# Side-chain replacements in a nanobody against a DeoR-type protein

The target was an HTH deoR-type domain-containing protein from Viridibacillus, and the sequence used may represent one domain of it.

Target sequence: MSKVKHVRIQMIEELLKTNKKVFVKELSEYLRVSPETIRRDLDELAQMKLVNRFHGGATMYKKVEKEPVFEQKLQSNSIAKKRIAKEAATRIENGDIIAVDVGSTTVHLASYISGKDITIVTNSIVAADAFSQALERQQFTGKIILLGGYTNPTQRSVHGALTLNLIDNFQFNKSFISCGGLLEQGIYDFDLDETLVSSKMIRNAQQAILLVDGSKVNISSLVKFGDVIDIHEIISDVVYPSKWNRYKYIWTKVQV

The site lay mainly toward the C-terminal end of this sequence and combined helices, strands and loops. The binder was a nanobody (VHH) of 125 residues.

Starting design: DVQLVESGGGLVQAGGSLRLSCAASGFTFSSYNMYWGRQAPGKGREWVSGINSRGSDAAYASSVKGRFTISRDNAKNTLYLQMNNLKPEDTALYYCAKPKPARDSGPDFDDRFYWGQGTQVTVSS

Predicted starting complex, target first:
């Protein structure tokens, strides 16, 4: 290993210790080397089990840190997610047109929704099925619109240009959004294609409501897809971080 | 059209109190978080306080916390700011604010809200 490469690797490790994640583009700009050089360095570190690779960057190595398939996410923190969804469902009013994103928390809205003449628009195949079953058993009345487009089989969702164009035809009373990470200034997730749809759901709603369990609070992820200032309410099983005092008035803590 | 009409400003001695009101129309008032901002002479507009749509919780700038109280009456479509223990540095034009939809917002603070015309508060020493 050359002296230049050795120093570069040490700097990447230091940044990773500080930030817990590093991105190829930011590393390339900071260290003044090509993105291809950074990708090679990160790939070498991953083979040495010193980092975990993801598209566009790397995280600190630990057991396994990859985005779980949707079914596995549904099992994680399930009590908290159900309590959050139960509280969120009380925000749905008769006659509402609502957006529901792809999320293991937002899908639980189907268990607690009640009311009349509610229209649900979603790009989640799992959520569309869950709400359809709720309609069949007359838990609520209304209709469900499953947006069309390209599928993501791992997350059982729909995305792409057709989906994005369809969303622009809707003005939502409320949107129910999940995330992979929440910081004071931003809402983050891993998948660019999914986050483009979720971003539209925020932009086209009178009230964007964020459902987040404590494991996502003060965590960043690959793609910023929203600003917290655009969120009407945050519903969580934990209290807001003390440094985020200016947002306490939009924060609802549920009891778990 | 969104209309926000502030009132209740005036001249007051330091240590005194004022209550500002903002009459809102042209939108469903109870559906939106609402805000007060202010602009001191020669300075930019700054955030003072925000209140959620239900009126159940609020936040304040550090310079006014403990002295100012934001409240709302959704039946009257009215936002309030109770200002106690006023100081000369509180002298400003005070504005009622409604958030813009995210698709219409810009990056600067002034571009994120619909603003009223403001009401002047002057605190003499």
């Amino acid at each position: 290993m050359s002296k230049v490469k050795h120093v570069r690797i040490q700097m990447i490790e230091e940044l990773l210790k500080t930030n817990k994640k590093v991105f190829v583009k930011e590393l390339s700009e900071y260290l003044r080397v090509s993105p291809e050089t950074i990708r090679r360095d990160l790939d070498e570190l991953a083979q040495m089990k010193l980092v975990n690779r993801f598209h566009g960057g790397a995280t600190m190595y630990k057991k396994v840190e990859k985005e779980p398939v949707f079914e596995q996410k549904l099992q994680s923190n399930s009590i908290a997610k159900k309590r959050i969804a139960k509280e969120a469902a009380t925000r749905i009013e008769n006659g509402d047109i609502i957006a529901v994103d792809v999320g293991s928390t937002t899908v639980h809205l189907a268990s607690y929704i009640s009311g009349k003449d509610i229209t649900i628009v979603t790009n989640s195949i799992v959520a569309a099925d869950a709400f359809s079953q709720a309609l069949e058993r007359q838990q609520f009345t209304g209709k469900i619109i499953l947006l069309g487009g390209y599928t993501n089989p791992t997350q059982r969702s729909v995305h792409g240009a057709l989906t994005l164009n369809l969303i622009d035809n809707f003005q939502f009373n409320k949107s129910f959004i999940s995330c992979g990470g929440l910081l004071e200034q931003g809402i983050y997730d891993f998948d660019l294609d999914e986050t483009l749809v979720s971003s539209k759901m925020i932009r086209n709603a009178q009230q964007a409501i964020l459902l987040v369990d404590g494991s996502k609070v003060n965590i960043s992820s690959l793609v910023k897809f929203g600003d917290v200032i655009d969120i009407h309410e945050i519903i969580s099983d934990v209290v807001y971080p003390s440094k985020w005092n200016r947002y306490k008035y939009i924060w609802t803590k549920v009891q778990v | 059209d969104v209309q926000l009409v502030e009132s209740g400003g005036g001249l007051v001695q330091a240590g005194g109190s004022l209550r500002l009101s903002c009459a809102a129309s042209g939108f469903t008032f109870s559906s939106y978080n609402m805000y007060w901002g202010r602009q001191a002479p020669g300075k930019g507009r700054e955030w003072v306080s925000g209140i959620n749509s239900r009126g159940s919780d609020a936040a304040y700038a550090s310079s006014v916390k403990g002295r100012f109280t934001i409240s709302r009456d959704n039946a009257k479509n009215t936002l309030y700011l109770q200002m106690n223990n006023l100081k000369p540095e509180d002298t400003a034009l005070y504005y009622c604010a409604k958030p813009k939809p995210a698709r219409d917002s810009g990056p600067d603070f002034d571009d994120r809200f619909y603003w009223g015309q403001g009401t002047q508060v002057t605190v003499s020493s």

Residues are numbered sequentially along each chain, not by an antibody scheme. All structures and binding effects described here were inferred by computation, not observed in experiments.

In the starting model, binder residues N33 and Y35 of CDR1 and N52, D57 and A59 of CDR2 gathered around target Y249. CDR3 lay against target R203, I229 and D230. Each trial modified the running best, the most favorably predicted design up to that point.

## Trial 1: S31R and A102V

Per the model, binding moved upward from the starting design after S31R in CDR1 and A102V in CDR3. Binder R31 kept the backbone hydrogen bond that serine had made to target Q207 and added a salt bridge with target E93. Binder V102 rested against target R203 and D230, as alanine had, but offered more nonpolar surface. Next to it, binder R103 gained a hydrogen bond and packing with target N204.

Either the new charge pair or the fuller packing could have helped, and the trial did not separate them. Both replacements were carried forward.

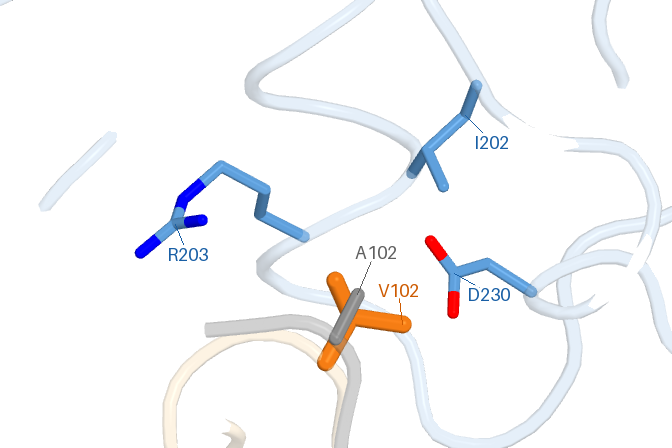
Close-up of A102V with target I202, R203 and D230, showing the old side chain in gray, the new one in orange and target residues in blue. The close-ups each come from a single predicted structure, whose polar contacts are dashed; a bond that most other predictions lack is treated as absent in the text.

## Trial 2: N52D

For N52D in CDR2, the model expected binding to fall sharply. Binder N52 had packed against target Y249 and hydrogen-bonded to its backbone, whereas the variant could not be placed reliably on the target. Aspartate has nearly the shape of asparagine, so the added negative charge or the loss of the amide's hydrogen-bond donor was a likelier cause than size. N52 was retained.

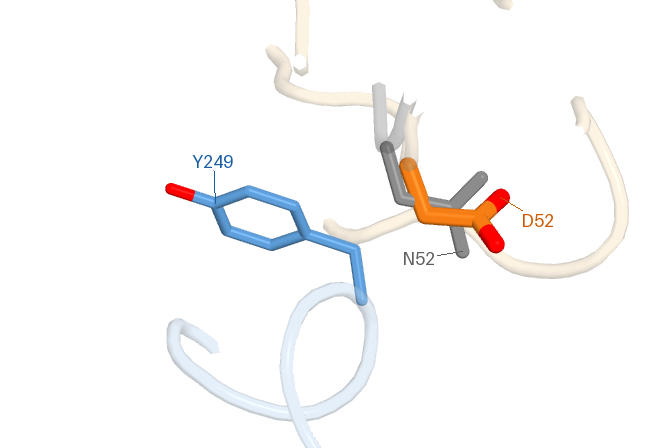
The N52D replacement beside target Y249.

## Trial 3: N33I

If tested, N33I in CDR1 would be expected to come out far behind the running best. Binder N33 had formed a hydrogen bond to the backbone of target H232 while lying against target Y249. With isoleucine, no dependable binding arrangement emerged. Its branched hydrocarbon side chain cannot make that bond and may have fitted poorly beside the polar backbone. The replacement was dropped.

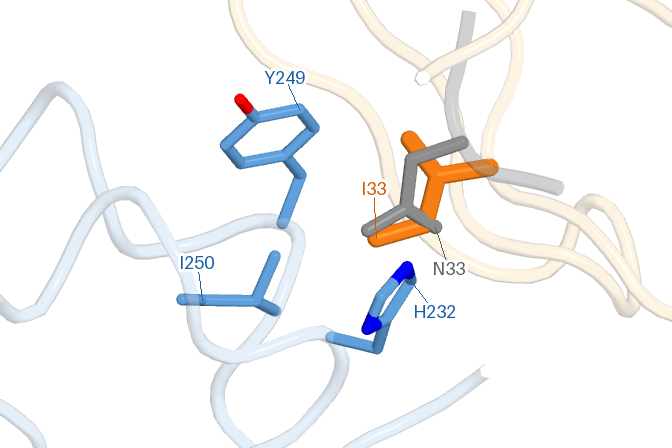
The N33I replacement with target H232, Y249 and I250.

## Trial 4: N52V

Swapped into the running best, N52V in CDR2 severely impaired predicted binding. Valine removed the amide that had bonded to the backbone of target Y249, and the position of the nanobody became uncertain. Because a neutral residue also fared badly here, the charge of aspartate was probably not the whole explanation for trial 2. Loss of the amide was common to both variants, and N52 stayed.

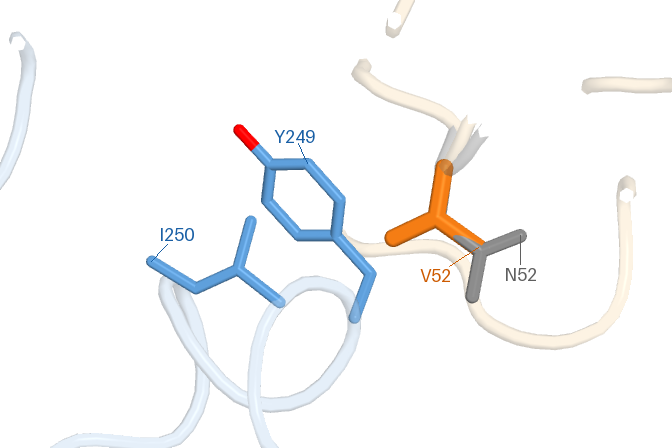
The N52V variant laid onto the earlier design's pose, with target Y249 and I250.

## Trial 5: N33H

After N33H in CDR1, modelled binding moved steeply downward relative to the running best. The model gave no trustworthy complex in which to follow the former contacts with target H232 and Y249. Histidine can form hydrogen bonds, but its ring is bulkier than an amide and places its polar atoms differently. Together with N33I, this suggested that the position depended on the size and geometry of asparagine, which was kept.

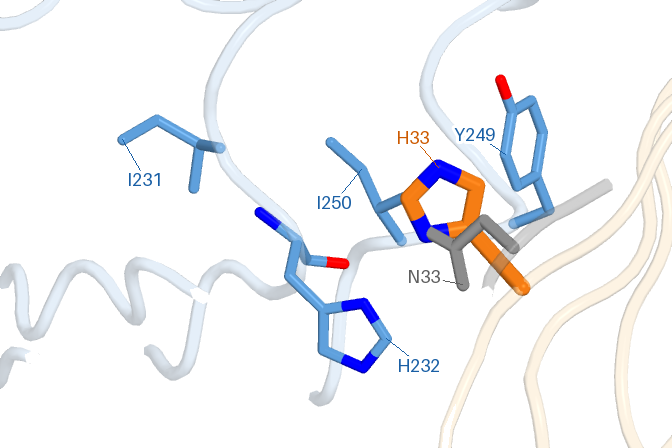
The N33H replacement among target I231, H232, Y249 and I250.

## Trial 6: V102W

For V102W in CDR3, the model expected a large fall in binding. Binder V102 had sat against target R203 and D230, while the tryptophan variant found no well-defined placement. The indole ring was plausibly too large for a space that had accommodated alanine and valine. The running best kept V102.

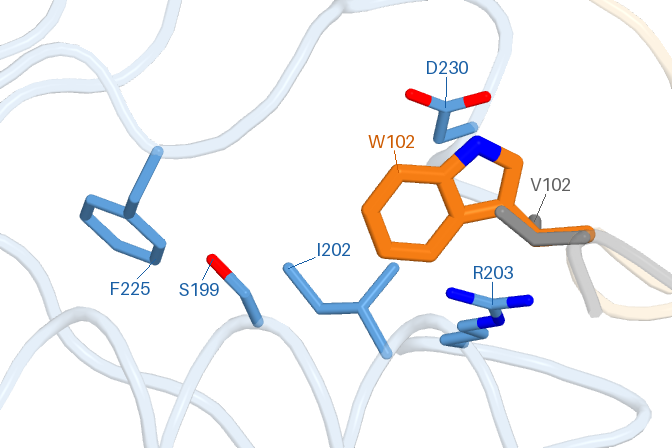
The V102W replacement with target S199, I202, R203, F225 and D230.

## Trial 7: A59T

A design carrying A59T in CDR2 was predicted to finish far behind the running best. The methyl group of binder A59 had been tucked against target R246 and Y249. Threonine adds a branch and a hydroxyl close to the backbone, which may have crowded this target loop, although the modelled complex was too uncertain to show it. Alanine was retained.

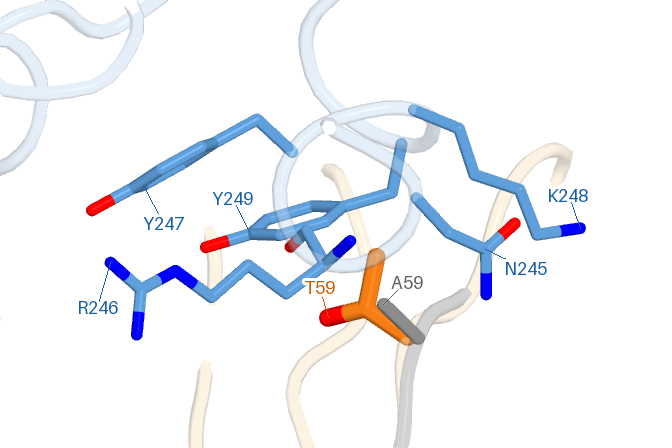
The A59T variant laid onto the earlier design's pose, with target N245 through Y249.

## Trial 8: I51M and R112D

Introduced together, I51M in CDR2 and R112D in CDR3 greatly weakened computed binding. Binder I51 had only grazed target Y249, whereas binder R112 had formed salt bridges with target D227 and D230 and leaned on I229. The variant could not be positioned with confidence.

Placing an aspartate opposite acidic residues would be expected to turn attraction into repulsion. An effect of I51M could not be excluded, however, and neither replacement was kept.

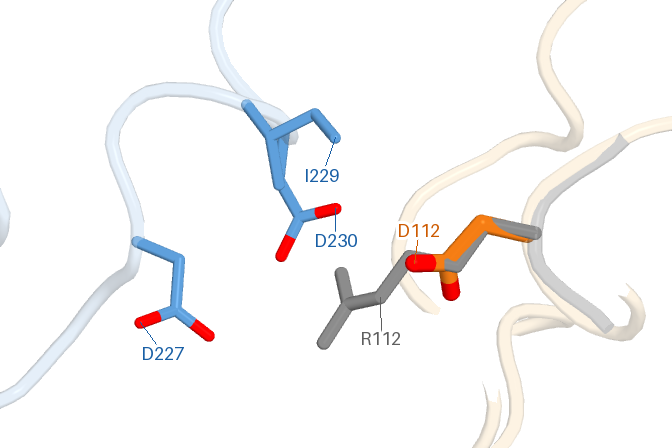
The R112D replacement laid onto the earlier design's pose, with target D227, I229 and D230.

## Trial 9: G50I and N52R

Per the model, binding after G50I and N52R, both in CDR2, moved far downward. Binder G50 had made marginal contact with target Y249, and binder N52 had supplied packing and a hydrogen bond to that residue's backbone. No credible complex was obtained for the variant. Both replacements added considerable bulk near the tyrosine, so crowding, loss of the asparagine contact or both could have been responsible. The pair was discarded.

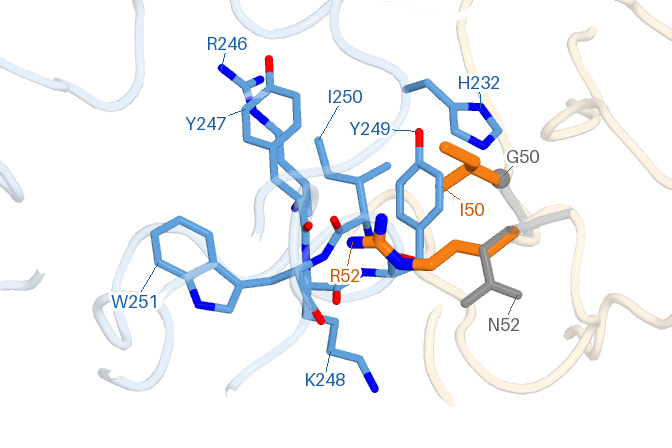
N52R and G50I laid onto the earlier design's pose, with target H232 and R246 through W251.

## Trial 10: Y35I

For Y35I in CDR1, the model expected binding to rise substantially. Binder Y35 had packed against target Y249 and hydrogen-bonded to it, while I35 scarcely reached it. Elsewhere, binder F113 came to rest on target I229, and binder R103 lost its packing against target N204.

The loss of local contacts did not explain so large a gain. One possibility was that the smaller side chain let the nanobody settle differently, bringing F113 onto the target. Y35I was carried forward.

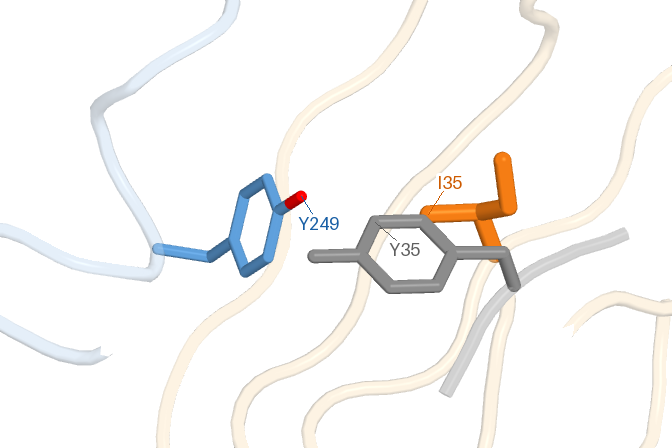
The Y35I replacement beside target Y249.

## Trial 11: F113I

If tested, F113I in CDR3 would be expected to trail the running best. Both phenylalanine and isoleucine packed against target I229, so no lost partner accounted for the difference. The broad phenyl ring may have covered this nonpolar residue better than a smaller, branched side chain could. F113 was retained.

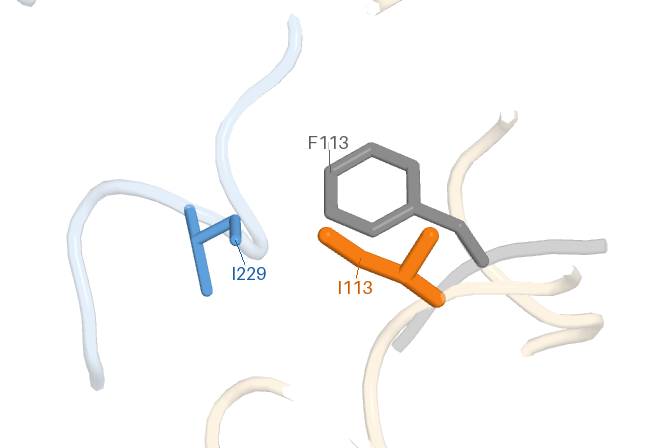
The F113I replacement beside target I229.

## Trial 12: R112H

Swapped into the running best, R112H in CDR3 left predicted binding about the same. Histidine gave up the salt bridges with target D227 and D230, but it hydrogen-bonded to D230 and preserved the packing against target I229. In this background, packing plus a polar contact apparently sufficed without the salt bridges. The replacement offered no clear gain, and R112 stayed.

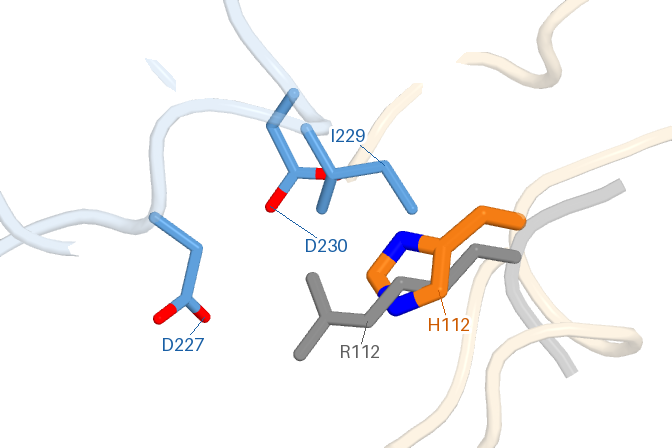
The R112H replacement with target D227, I229 and D230.

## Trial 13: D57N

After D57N in CDR2, modelled binding moved upward relative to the running best. Binder D57 had formed a salt bridge with target K248 and packed against K248 and Y249. N57 remained against Y249 and instead hydrogen-bonded to the backbone of target K248 and W251. An amide can both donate and accept hydrogen bonds, and the backbone may have offered a firmer anchor than a flexible lysine side chain.

The gain came despite other shifts. Binder N52 lost its hydrogen bond and packing with target Y249, binder A59 left target R246, and binder R31 came near the like charge of target K174. D57N was carried forward.

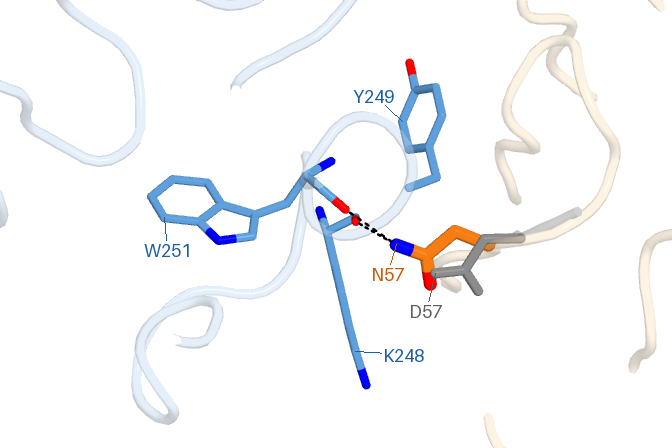
The D57N replacement with target K248, Y249 and W251.

## Trial 14: R31T

For R31T in CDR1, the model expected binding to hold roughly steady. Threonine lost the salt bridge with target E93 but also removed the positive charge near target K174, and these effects may have cancelled. The binder's backbone hydrogen bond to target Q207 persisted, as it had with serine and arginine. The running best kept R31.

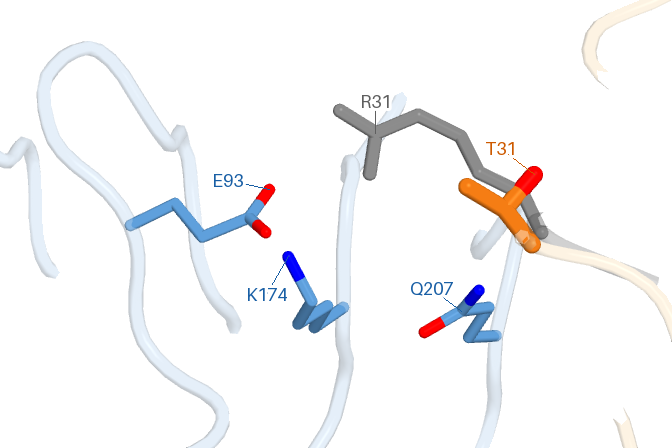
The R31T replacement with target E93, K174 and Q207.

## Trial 15: A58T

A design carrying A58T in CDR2 was predicted to come out about level with the running best. Alanine and threonine alike only brushed target K248 and Y249. This peripheral placement probably explained why position 58 accepted a replacement that had been costly at the more closely packed position 59. A58T was not adopted.

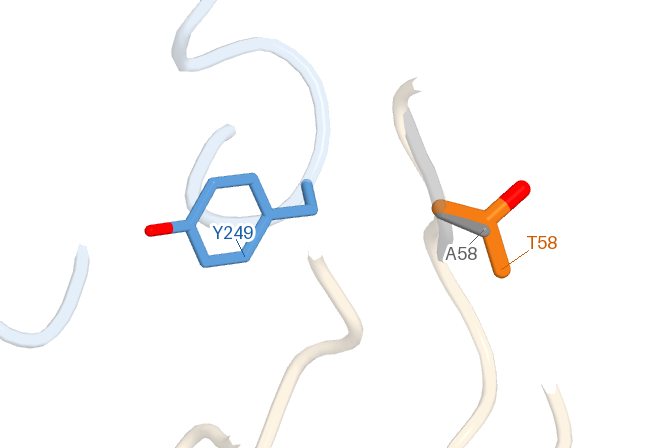
The A58T replacement beside target Y249.

## Trial 16: V102Y

Placed in the running best, V102Y in CDR3 impaired computed binding. Tyrosine still lay against target R203 and D230, and binder R31 was no longer close to target K174, so the contacts alone did not explain the decline. Taken with V102W, the result suggested that a large aromatic ring fitted here less well than a compact side chain. V102 was retained.

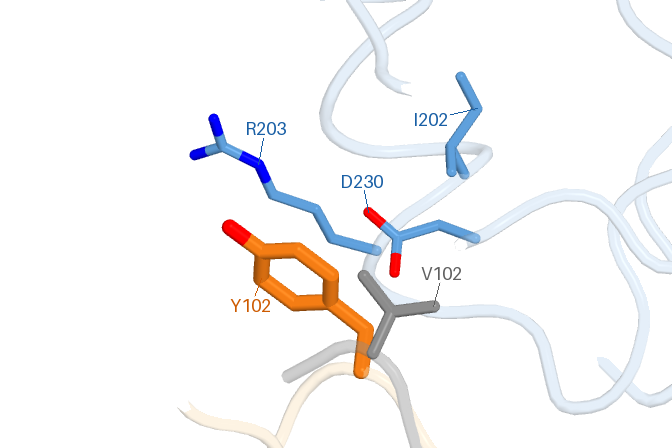
The V102Y replacement with target I202, R203 and D230.

## Trial 17: N52M and F113W

Per the model, binding after N52M in CDR2 and F113W in CDR3 moved downward. Binder N52 had by then only a glancing contact with target Y249, whereas M52 packed against target E233, Y249 and I250. Binder W113 met target I229 as phenylalanine had, and binder R31 no longer lay near target K174.

More extensive contact therefore did not improve the prediction. Either larger side chain might have disturbed the fit, but their effects were not separated, and neither was kept.

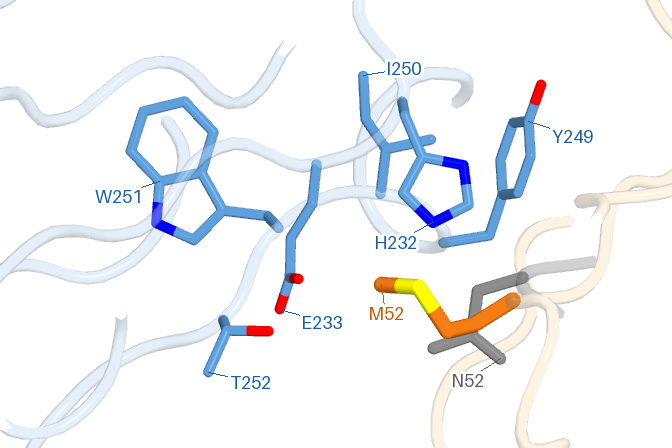
The N52M replacement with target H232, E233 and Y249 through T252.

## The final design and the target's preferences

The best design overall came from trial 13 and carried S31R, Y35I, D57N and A102V. It was predicted to bind far better than the starting design, and its interface was modelled with confidence.

Final design: DVQLVESGGGLVQAGGSLRLSCAASGFTFSRYNMIWGRQAPGKGREWVSGINSRGSNAAYASSVKGRFTISRDNAKNTLYLQMNNLKPEDTALYYCAKPKPVRDSGPDFDDRFYWGQGTQVTVSS

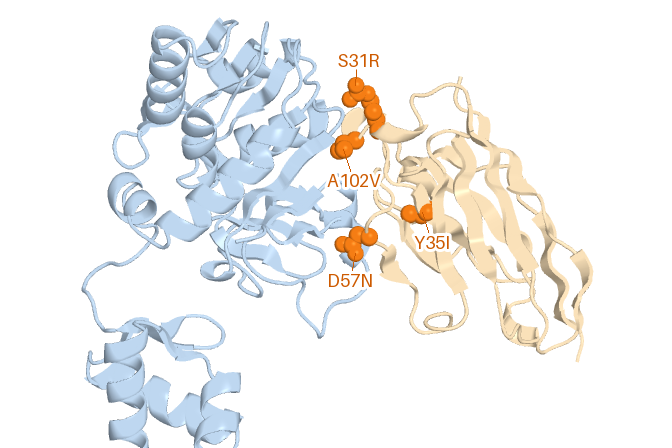
The whole final complex, with the target in pale blue, the binder in pale orange and the side chains that differ from the start as orange spheres.

Around target Y249, the predictions favored compact side chains and amides able to reach the target's backbone. Binder N33 bonded to the backbone of H232, binder N57 to that of K248 and W251, and both joined binder A59 in packing against the tyrosine. Isoleucine was strongly preferred to tyrosine at binder position 35. Every variant that replaced N52 fared worse, although that residue made little contact in the final model. Further contacts went untested: binder R54 paired with target E233 while lying near the like charge of R91, framework W47 rested on target R246, and framework Y60 and K65 hydrogen-bonded to target N245.

In CDR3, the predictions favored a small nonpolar residue such as valine at position 102, against target R203 and D230, and phenylalanine at 113, against target I229. Position 112 accepted arginine or histidine, each combining packing on I229 with a polar contact to D230. In the other loops, binder positions 31 and 58 tolerated threonine.

The predictions argued against replacing N33 or N52, enlarging A59 to threonine and placing large aromatic rings at position 102. Less certainly, because the evidence came from a paired replacement, they also disfavored a negative charge at binder position 112, opposite target D227 and D230.